Scientist: The target is a PqqD family protein from Bacillota: MYKLNSNFKVDYVGSQIYLRSNSSINGQAVLLNESSQLIVKLLEIGADINQLAQALAKEYALELQDAKSDILDFVQELMEAGLVEALD

The starting antibody Fv, numbered sequentially along each chain, is: VH: QVQLVQSGGGLVQPGGSLRVSCAASGFKLKYFWMDWVRQAPGKGFEWVGRSKSVVHDYTTEYAASVRGRFTISRHTSEDLLYLELNTVKTEDTAVYFCARHQSFSYFGSKKSYYLSIWGQGTMVTVSS VL: DIQMTQSPSSVSASVGDRVIITCRASQGISIGLAWYQQKPGRAPRLLIYDASTLQSGVPSRFSGRGSGTEFTLTINSLQPEDFATYYCQQSYSSLYTFGGGTKVEIK

The two are predicted to dock like this:
């Protein structure tokens, strides 16, 4: 199970979506591109890799194995940035 | 701050074994691919192997030159990475570095495979 | 498999000089190139990734350019602390490879 770090929330400004820190000390927003928005919304409530891959495959008409590869790369990037945590 | 501190190494005879350790501070190892890279005396760098992150179930990969002889492992709760050198050869003589791998954005961008943080290096000398 | 060729192998320069180091890939690698600085007896330090993006904490006198097969590292106004060996690394493949290095000596 992977979940958005509790220090960040999804924030909407017009047609743009940001990850915004809950801490005013680091009070920065990270701009999300359109394809990231779907996955980050699921990560707000928590999801496993298969759930994320299924959502991506459905939205973009991808083969599930290709979507899974994309999700692994994306979650890896988010974990390195401190935006996503691995839960048991 | 973020750093990698290495220990272990030293002199070992051909066919022998030793372990090199790498301790992370300032970040959690579980979220990063971790690489081992070596530099033979007076030479450039050669990738040795890696341990992938928690999302990849910590799977490992090895260069052909060391596959079957070297083992990479982690002590997850202690943020420790290990390189176990077995059945060593004289050509394994090098400074061994652990390094934190960094991935670049995937969605809409190209993958990137670079090393953001390096340990100080550990000399391994294989000599009779 | 992807060979990285650096030139020159060494350069002598004075403080304040502009130094240019070139790296060539044996095949197209898009912007998948990183630059590292290594001082004698020390670990390498990441300077630049994705050909032109400066790593946090790296002075702005360092810059990178290129795409495809040809890449350059420029040190604009060489400082005494820039005496080191510089390595390029193709970061295009997870089986990455390094250039042979360029030693920068300060006179």
């Amino acid at each position: 199970m992977y979940k958005l770090n509790s220090n960040f929330k999804v924030d909407y400004v017009g047609s743009q979506i940001y990850l915004r820190s809950n801490s005013s000390i680091n009070g920065q927003a990270v701009l999300l591109n359109e394809s990231s928005q779907l996955i980050v919304k699921l990560l707000e409530i928590g999801a496993d890799i298969n759930q994320l891959a299924q959502a991506l495959a459905k939205e973009y008409a991808l083969e599930l194995q290709d979507a899974k590869s994309d999700i692994l790369d994306f979650v890896q990037e988010l974990m390195e940035a401190g935006l996503v945590e691995a839960l048991d | 701050q973020v750093q990698l501190v290495q220990s272990g190494g030293g002199l070992v005879q051909p066919g022998g074994s030793l372990r090199v350790s790498c301790a992370a501070s300032g970040f959690k190892l579980k979220y990063f691919w971790m690489d081992w890279v070596r530099q033979a005396p007076g030479k450039g760098f050669e990738w040795v192997g890696r341990s992938k992150s928690v999302v990849h179930d910590y799977t490992t990969e090895y260069a052909a030159s060391v596959r079957g002889r070297f083992t990479i492992s982690r002590h997850t709760s202690e943020d420790l990475l290990y390189l176990e050198l077995n059945t060593v050869k004289t050509e394994d003589t090098a400074v061994y570095f652990c390094a934190r791998h960094q991935s670049f954005s995937y969605f809409g961008s190209k993958k990137s495979y670079y090393l953001s943080i390096w340990g100080q290096g550990t000399m391994v000398t294989v000599s009779s | 498999d992807i060979q990285m060729t650096q030139s020159p192998s060494s350069v002598s320069a004075s403080v304040g000089d502009r130094v240019i180091i070139t790296c060539r890939a044996s095949q197209g690698i898009s912007i998948g190139l990183a630059w590292y600085q290594q001082k004698p007896g020390r670990a390498p330090r990441l300077l630049i990734y994705d050909a032109s993006t400066l790593q946090s904490g790296v002075p702005s006198r360092f810059s990178g350019r290129g795409s495809g097969t040809e890449f350059t590292l420029t040190i604009n106004s060489l400082q005494p602390e820039d005496f080191a060996t510089y390595y390029c690394q193709q970061s295009y493949s997870s089986l990455y490879t390094f250039g042979g290095g360029t030693k920068v000596e300060i006179k």

Colleague: All structures and binding effects here are model predictions, so experiments might show something different.

Scientist: The first step makes VH Tyr31→Leu, Val55→Pro, Gln102→Tyr and Ser103→Asn. VH Tyr31 touches target Gln76, Met79, Glu85 and Ala86; VH Val55 sits among target Tyr2, Ile49, Val75, Gln76 and Met79; the other two hydrogen-bond to target Glu80. What would you expect?

Colleague: Expect much weaker binding, likely. No reliable pose emerges, so the cause is unclear, though proline may distort CDR-H2.

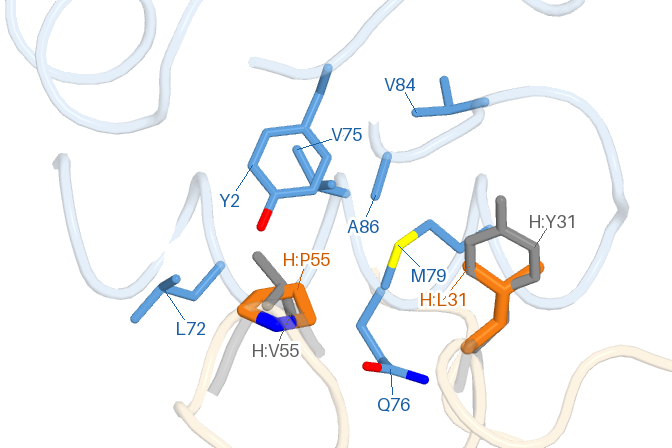
VH Tyr31→Leu and Val55→Pro are overlaid on the earlier pose near target Gln76 and Met79, with old side chains gray, new ones orange and target residues blue. In every panel, a dashed line is a polar contact in that particular model; the description keeps to bonds found in a majority of the models.

Scientist: VH Phe32 and Ser103 contact target Glu80, VH Ser53 hydrogen-bonds to target Gln76, and VH Tyr106's backbone bonds to target Glu77. Weaker or stronger with Phe32→Asn, Ser53→Trp, Ser103→Tyr and Tyr106→Lys?

Colleague: Far weaker, by prediction, with no dependable placement. Large rings replacing small serines may crowd the target's helix.

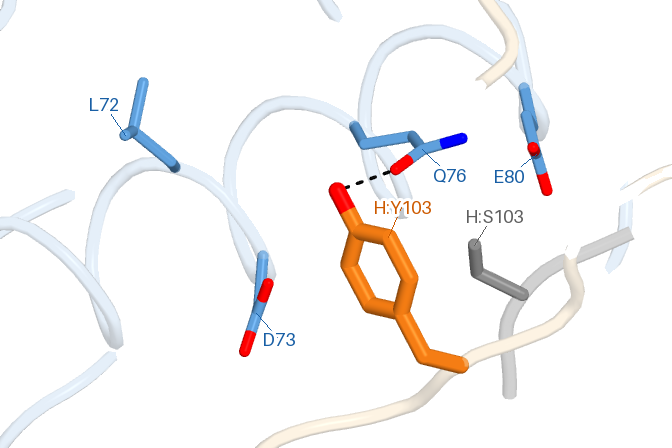
VH Ser103→Tyr is shown with target Asp73, Gln76 and Glu80.

Scientist: VH Tyr31→Arg, Ser53→Asp and Tyr106→Arg put charges at positions that hydrogen-bond to target Gln76 or Glu77. Is that an improvement on the starting design?

Colleague: No, it's a large predicted setback, and the binder's position becomes uncertain. Burying unpaired charges could be costly, but no single change can be blamed.

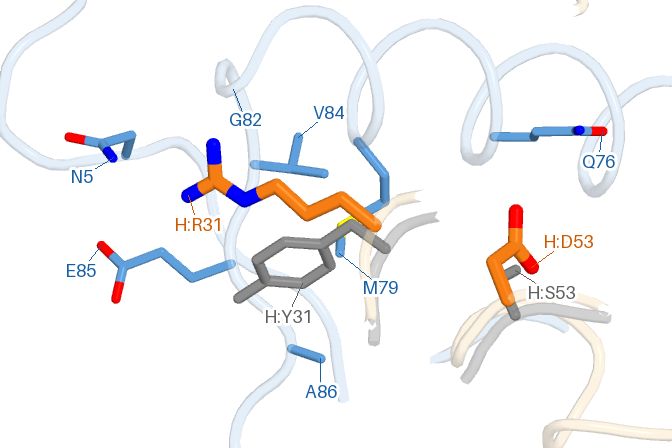
VH Tyr31→Arg and Ser53→Asp appear with target Gln76, Met79 and Glu85.

Scientist: Take VH Tyr31→Phe, Trp33→Gln and Phe104→Thr. The tyrosine hydrogen-bonds to target Ala86's backbone, while the others only graze target Gln76 and Glu77, respectively. Should I expect binding to stay intact or change?

Colleague: Expect it to change, much for the worse, with no convincing pose. The lost hydroxyl may matter, or the replaced rings may support the binder's own loops.

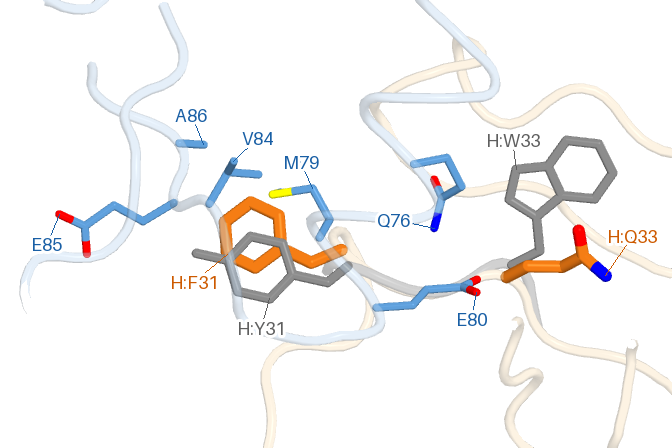
VH Tyr31→Phe and Trp33→Gln are drawn with target Gln76, Met79 and Ala86.

Scientist: VH Tyr31 and Val55 both lean on target Met79, from CDR-H1 and CDR-H2. Do Tyr31→Asn and Val55→Leu make a better binder?

Colleague: Yes, they are predicted to, and this becomes the template, the best design so far and the base for further changes. VH Asn31 keeps the backbone bond to target Gln76 and hydrogen-bonds to target Glu85. VH Leu55 retains valine's partners and reaches target Leu72, plausibly filling that hydrophobic patch better. Elsewhere, VH Val54 loses target Met79, and VH Tyr106 trades its bond to target Glu77 for contact with target Leu31.

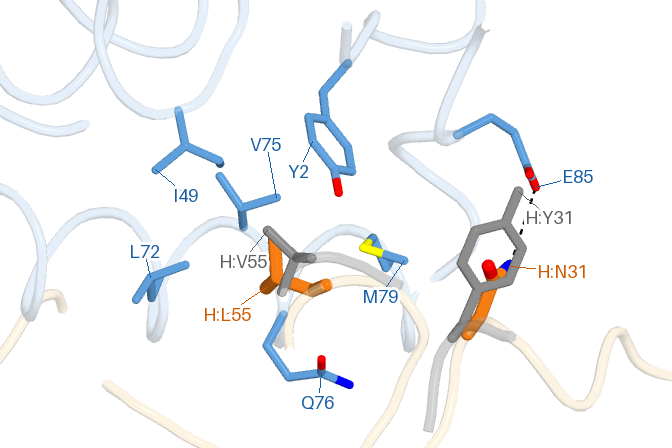
VH Val55→Leu and Tyr31→Asn are shown with target Leu72, Met79 and Glu85.

Scientist: What would you expect from VH Ser103→Leu, Phe104→Leu and Ser116→Thr in CDR-H3? The first position bonds to target Glu80 through backbone and side chain, the second skims target Glu77, and the third has no lasting contact.

Colleague: Expect stronger binding, probably; all three join the template. VH Leu103 keeps the backbone bond and lies against target Asp73, Gln76 and Glu77, whose carbon stems may offer enough packing to repay the lost hydroxyl. VH Gln102 also gains a hydrogen bond to target Gln28, while VH His56 eases off target Gln76.

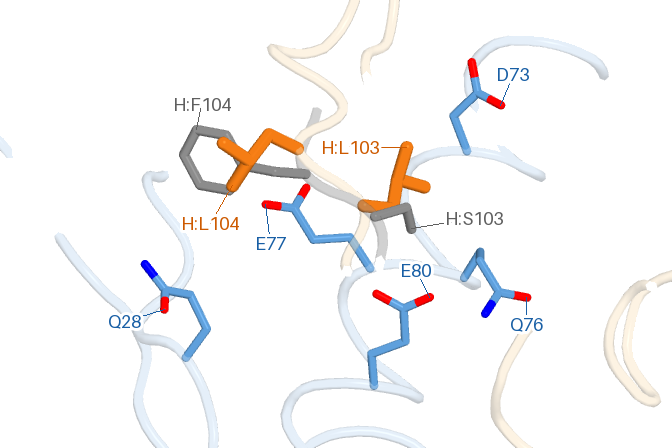
VH Ser103→Leu and Phe104→Leu appear with target Asp73, Glu77 and Glu80.

Scientist: VH Ser53 bonds to target Gln76, VH Leu55 occupies the hydrophobic patch, and VH His56 brushes target Leu72 and Gln76. Weaker or stronger with Ser53→Glu, Leu55→Ser and His56→Tyr?

Colleague: Much weaker than the template in the prediction, with no settled pose. Serine is probably too small and polar for that patch, and glutamate may disrupt the neighboring hydrogen bond.

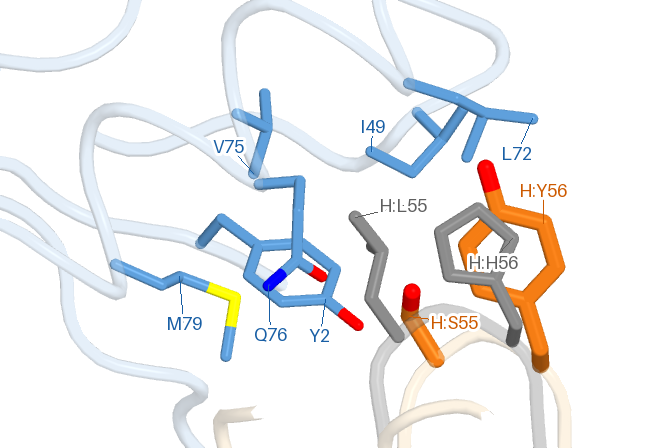
VH Leu55→Ser and His56→Tyr are overlaid near target Tyr2, Leu72 and Gln76.

Scientist: VH Leu103 contacts target Asp73, Gln76, Glu77 and Glu80, whereas framework VL Tyr49 has no steady target partner. Are VH Leu103→Met and VL Tyr49→Phe an improvement?

Colleague: No, predicted binding is on par, so the template stays. VH Met103 keeps the packing against target Glu77 and the backbone bond to target Glu80. Those may be the essentials here, since other contacts fade at little cost.

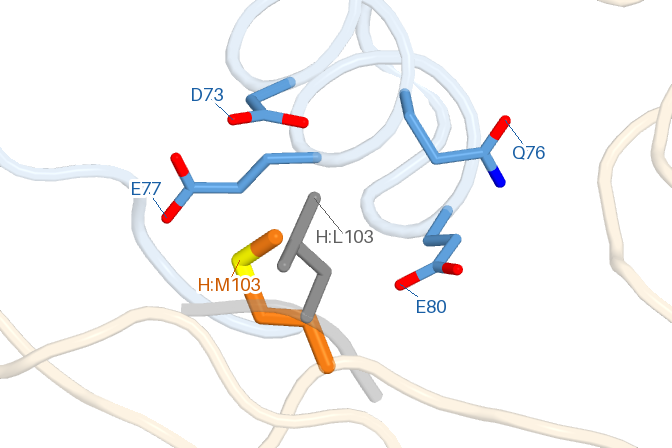
VH Leu103→Met is drawn with target Asp73, Gln76, Glu77 and Glu80.

Scientist: Consider VH Asn31→Phe, Leu104→Met, Phe107→Asp and Tyr113→Phe. VH Asn31 touches target Gln76 and Met79, VH Phe107 rests against target Ser35, Ser36, Leu56, Asp70 and Phe74, and the others make glancing contact. Does binding stay intact or change?

Colleague: It is predicted to change sharply for the worse, leaving no trustworthy pose. Aspartate near target Asp70 could be repelled, among other possible causes.

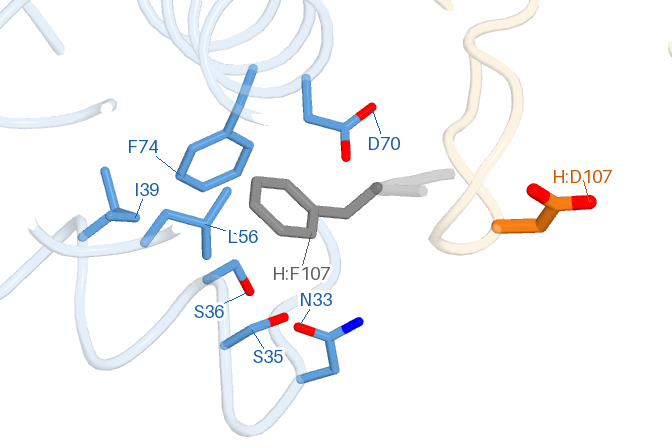
VH Phe107→Asp is overlaid near target Leu56, Asp70 and Phe74.

Scientist: Do VH Phe32→Gly, Trp33→Ala, Ser105→His and Phe107→Trp make a better binder? VH Phe32 covers target Glu80, VH Phe107 covers the patch around target Phe74, and the middle two graze target Gln76 and Glu77.

Colleague: No, a far worse one as modelled, and it cannot be placed reliably. Stripping adjacent rings from CDR-H1 may undermine its shape.

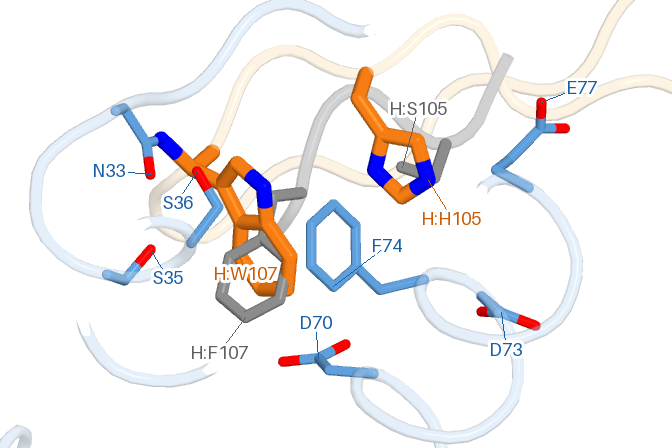
VH Phe107→Trp and Ser105→His appear with target Asp70, Phe74 and Glu77.

Scientist: What would you expect from VH Phe32→Tyr, Leu55→Val and Tyr106→Glu? The first sits against target Glu80, the second fills the patch around target Val75, and the third now lacks steady contact.

Colleague: Expect weaker binding, likely. VH Tyr32 still meets target Glu80, but the pose shifts, VH Val55 loses target Ile49, Gln76 and Met79, and VH Phe107 loses target Ser35 and Leu56. Looser packing may be responsible, or added negative charge facing an acidic surface, though VH Glu106 finds no steady partner.

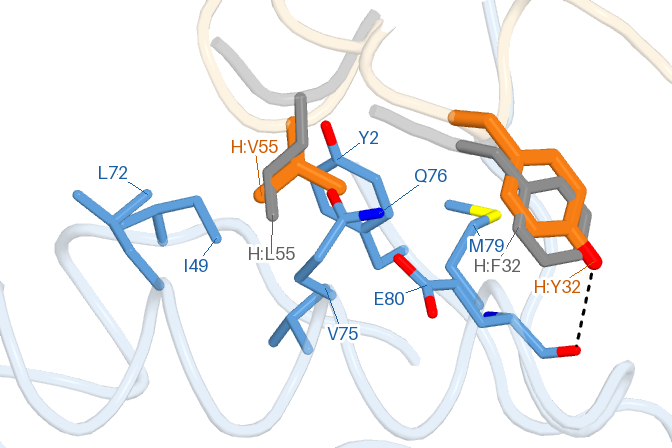
VH Leu55→Val and Phe32→Tyr are shown with target Ile49, Met79 and Glu80.

Scientist: Weaker or stronger with VH Leu55→Val, in that same patch, plus VH Ser53→Asn, replacing the serine bonded to target Gln76?

Colleague: Far weaker, the prediction says, with no credible pose. Asparagine can hydrogen-bond too, but may not fit where serine does, and the shorter valine could add to the loss.

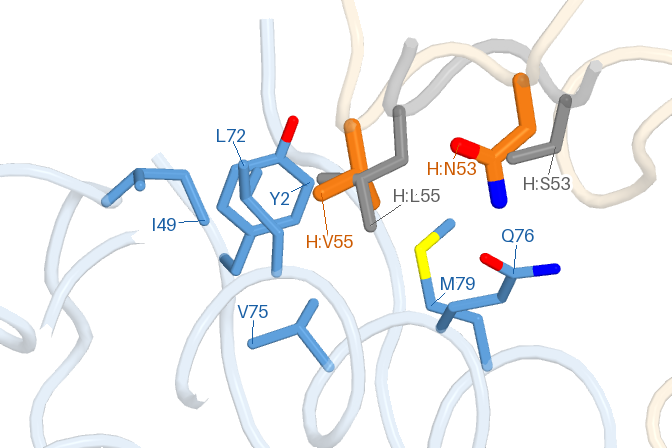
VH Leu55→Val and Ser53→Asn are drawn with target Val75, Gln76 and Met79.

Scientist: VH Leu103 lies along the target helix, VH Phe107 covers the target's Phe74 patch, and VH Gly108 and Tyr113 brush target Asp70 and Gln76, respectively. Is the variant with Leu103→Phe, Phe107→Pro, Gly108→His and Tyr113→Val an improvement?

Colleague: No, it's predicted to fall far behind. VH Phe103 keeps the backbone bond to target Glu80, but VH Pro107 retains only target Phe74, VH His108 makes faint contacts, and VH Val113 makes no steady ones. Proline combined with losing the flexible glycine beside it may strain the loop.

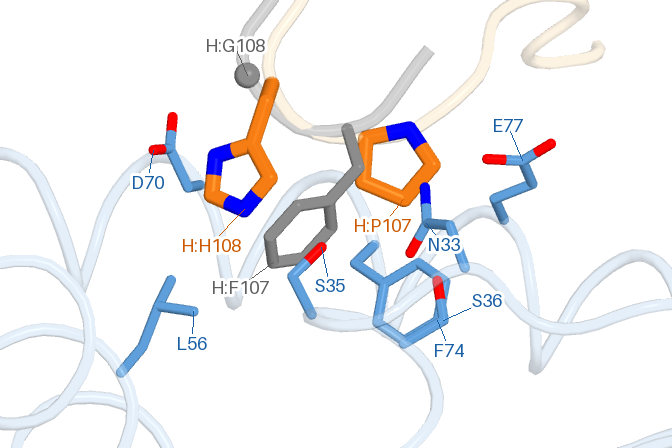
VH Phe107→Pro and Gly108→His appear with target Ser35, Asp70 and Phe74.

Scientist: Now take VH Val54→Ile, His56→Phe, Ser105→Gly and Phe107→Pro. The first three lightly touch target Met79, Leu72 and Glu77, respectively, and the fourth covers the target's Phe74 patch. Should I expect intact or altered binding?

Colleague: Expect it to alter for the better, and all four enter the template. VH Ile54 meets target Ala86 and VH Phe56 meets target Leu72, while VH Asn31 bonds to target Met79's backbone. VH Pro107 only skims target Leu31, VH Gly105 has no steady contact, and VH Gln102 loses its bond to target Gln28. VH Lys111 moves its salt bridge from target Asp73 to Glu77. Broader hydrophobic packing by CDR-H2 may outweigh the losses, and glycine may help the loop accommodate proline.

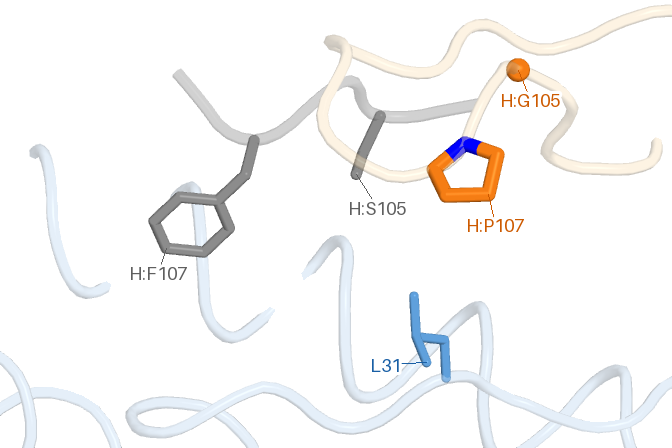
VH Phe107→Pro and Ser105→Gly are shown near target Leu31, with the earlier binder overlaid on the variant's pose.

Scientist: Do VH Trp33→Phe, VH Leu55→Val and VL Thr53→Ser make a better binder? The tryptophan grazes target Gln76, the leucine fills the target's Val75 patch, and the threonine has no lasting contact.

Colleague: No, it's predicted to be about the same, and the template stands. VH Val55 loses target Ile49 and Gln76, but VH Phe33 and Phe56 now press against that glutamine, perhaps compensating. Valine seems tolerable with suitable neighbors.

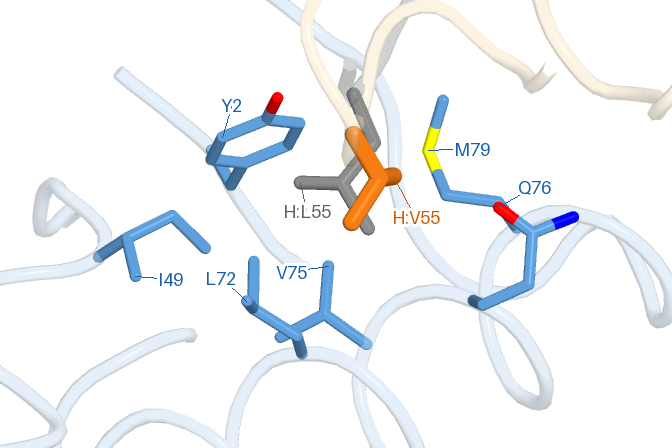
VH Leu55→Val is drawn with target Tyr2, Ile49, Val75 and Met79.

Scientist: What would you expect from VH Trp33→Phe, His101→Asp and Lys111→Gln? The first two brush target Gln76 and Glu80, respectively, and the lysine pairs with target Glu77.

Colleague: Expect much weaker binding, likely, with no clear pose. Since VH Phe33 is tolerated in the previous step, charge is the likelier cause: the binder loses a salt bridge and gains an acid facing an acidic helix.

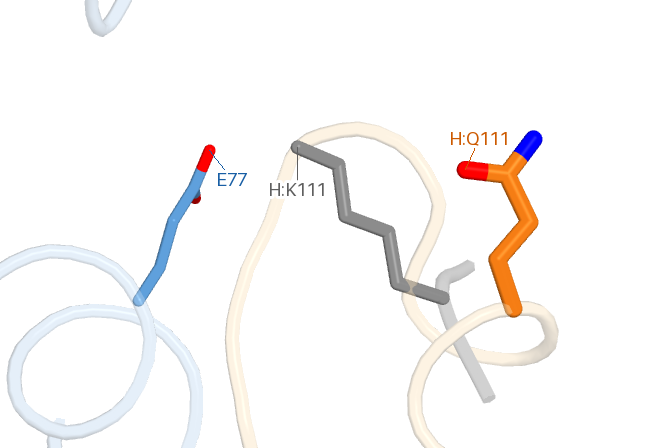
VH Lys111→Gln is overlaid near target Glu77.

Scientist: Weaker or stronger with VH Ser53→Thr, Ile54→Glu and Phe56→Arg? These positions contact target Gln76, Ala86 and Leu72, in that order.

Colleague: Much weaker as computed, and the placement is unreliable. Charged side chains probably suit those nonpolar contacts poorly, and threonine's extra methyl may crowd the serine's site.

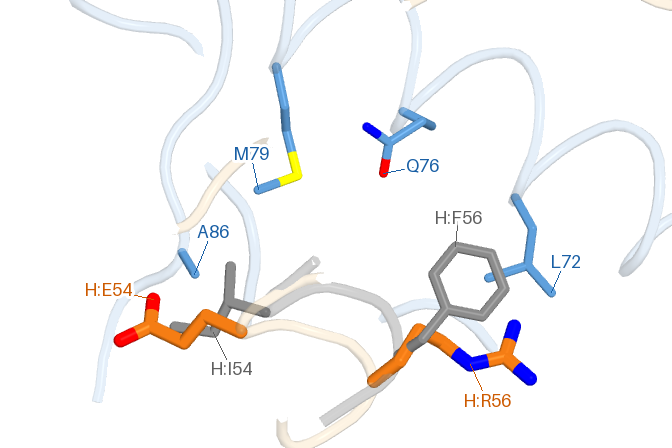
VH Phe56→Arg and Ile54→Glu are overlaid near target Leu72 and Ala86.

Scientist: VH Gln102 skims target Gln28 and Glu80, VH Leu103 contacts target Glu77 and Glu80, and VH Tyr113 rests on target Gln76. Do Gln102→Lys, Leu103→Asn and Tyr113→Ser improve on the template?

Colleague: No, they are a predicted step backward. The pose shifts, with VH Lys102 bonding to target Gln28 and forming a salt bridge with target Glu80, to which VH Asn103 also hydrogen-bonds. VH Ser113 has no steady contact, and VH Lys111 returns to target Asp73. The new polar bonds may not repay the lost packing and the cost of shedding water.

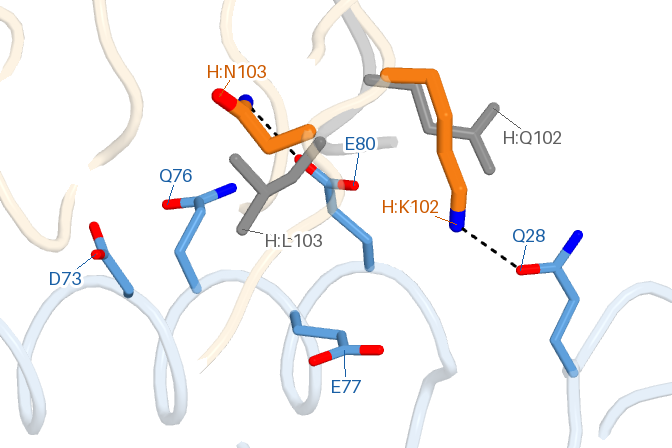
VH Leu103→Asn and Gln102→Lys appear with target Gln28, Gln76 and Glu80.

Scientist: Which design is best overall?

Colleague: The template carrying VH Tyr31→Asn, Val54→Ile, Val55→Leu, His56→Phe, Ser103→Leu, Phe104→Leu, Ser105→Gly, Phe107→Pro and Ser116→Thr. It is predicted to bind far better than the start, with a confidently modelled interface: VH: QVQLVQSGGGLVQPGGSLRVSCAASGFKLKNFWMDWVRQAPGKGFEWVGRSKSILFDYTTEYAASVRGRFTISRHTSEDLLYLELNTVKTEDTAVYFCARHQLLGYPGSKKSYYLTIWGQGTMVTVSS VL: DIQMTQSPSSVSASVGDRVIITCRASQGISIGLAWYQQKPGRAPRLLIYDASTLQSGVPSRFSGRGSGTEFTLTINSLQPEDFATYYCQQSYSSLYTFGGGTKVEIK

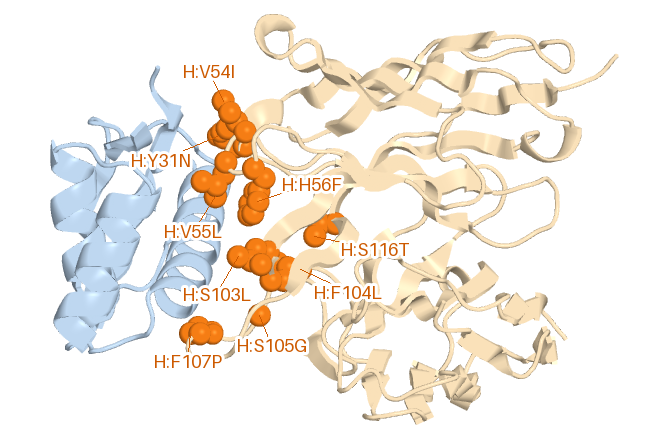
The whole complex shows the target in pale blue, the binder in pale orange, and side chains differing from the start as orange spheres.

Scientist: What does this target want from a binder?

Colleague: The predictions favor VH gripping the target helix from Leu72 to Glu80, although grouped changes make each position's role an inference. CDR-H2 does best with hydrophobic side chains: VH Leu55 among target Tyr2, Ile49, Leu72, Val75 and Met79, flanked by VH Ile54 and Phe56. Small polar residues, VH Asn31 and Ser53, supply hydrogen bonds around target Gln76, with VH Tyr113 packed alongside.

On the acidic face, they favor VH Phe32 against target Glu80, a positive VH Lys111 near target Glu77, and leucine or methionine at VH 103, with its backbone bonded to target Glu80. The ring at VH 107 appears dispensable in a suitable setting.

They argue against replacing VH Ser53, since every variant that does so fares far worse. They also disfavor polar or charged residues at VH 54 to 56, added acids in CDR-H3, and giving up packing merely to gain polar bonds.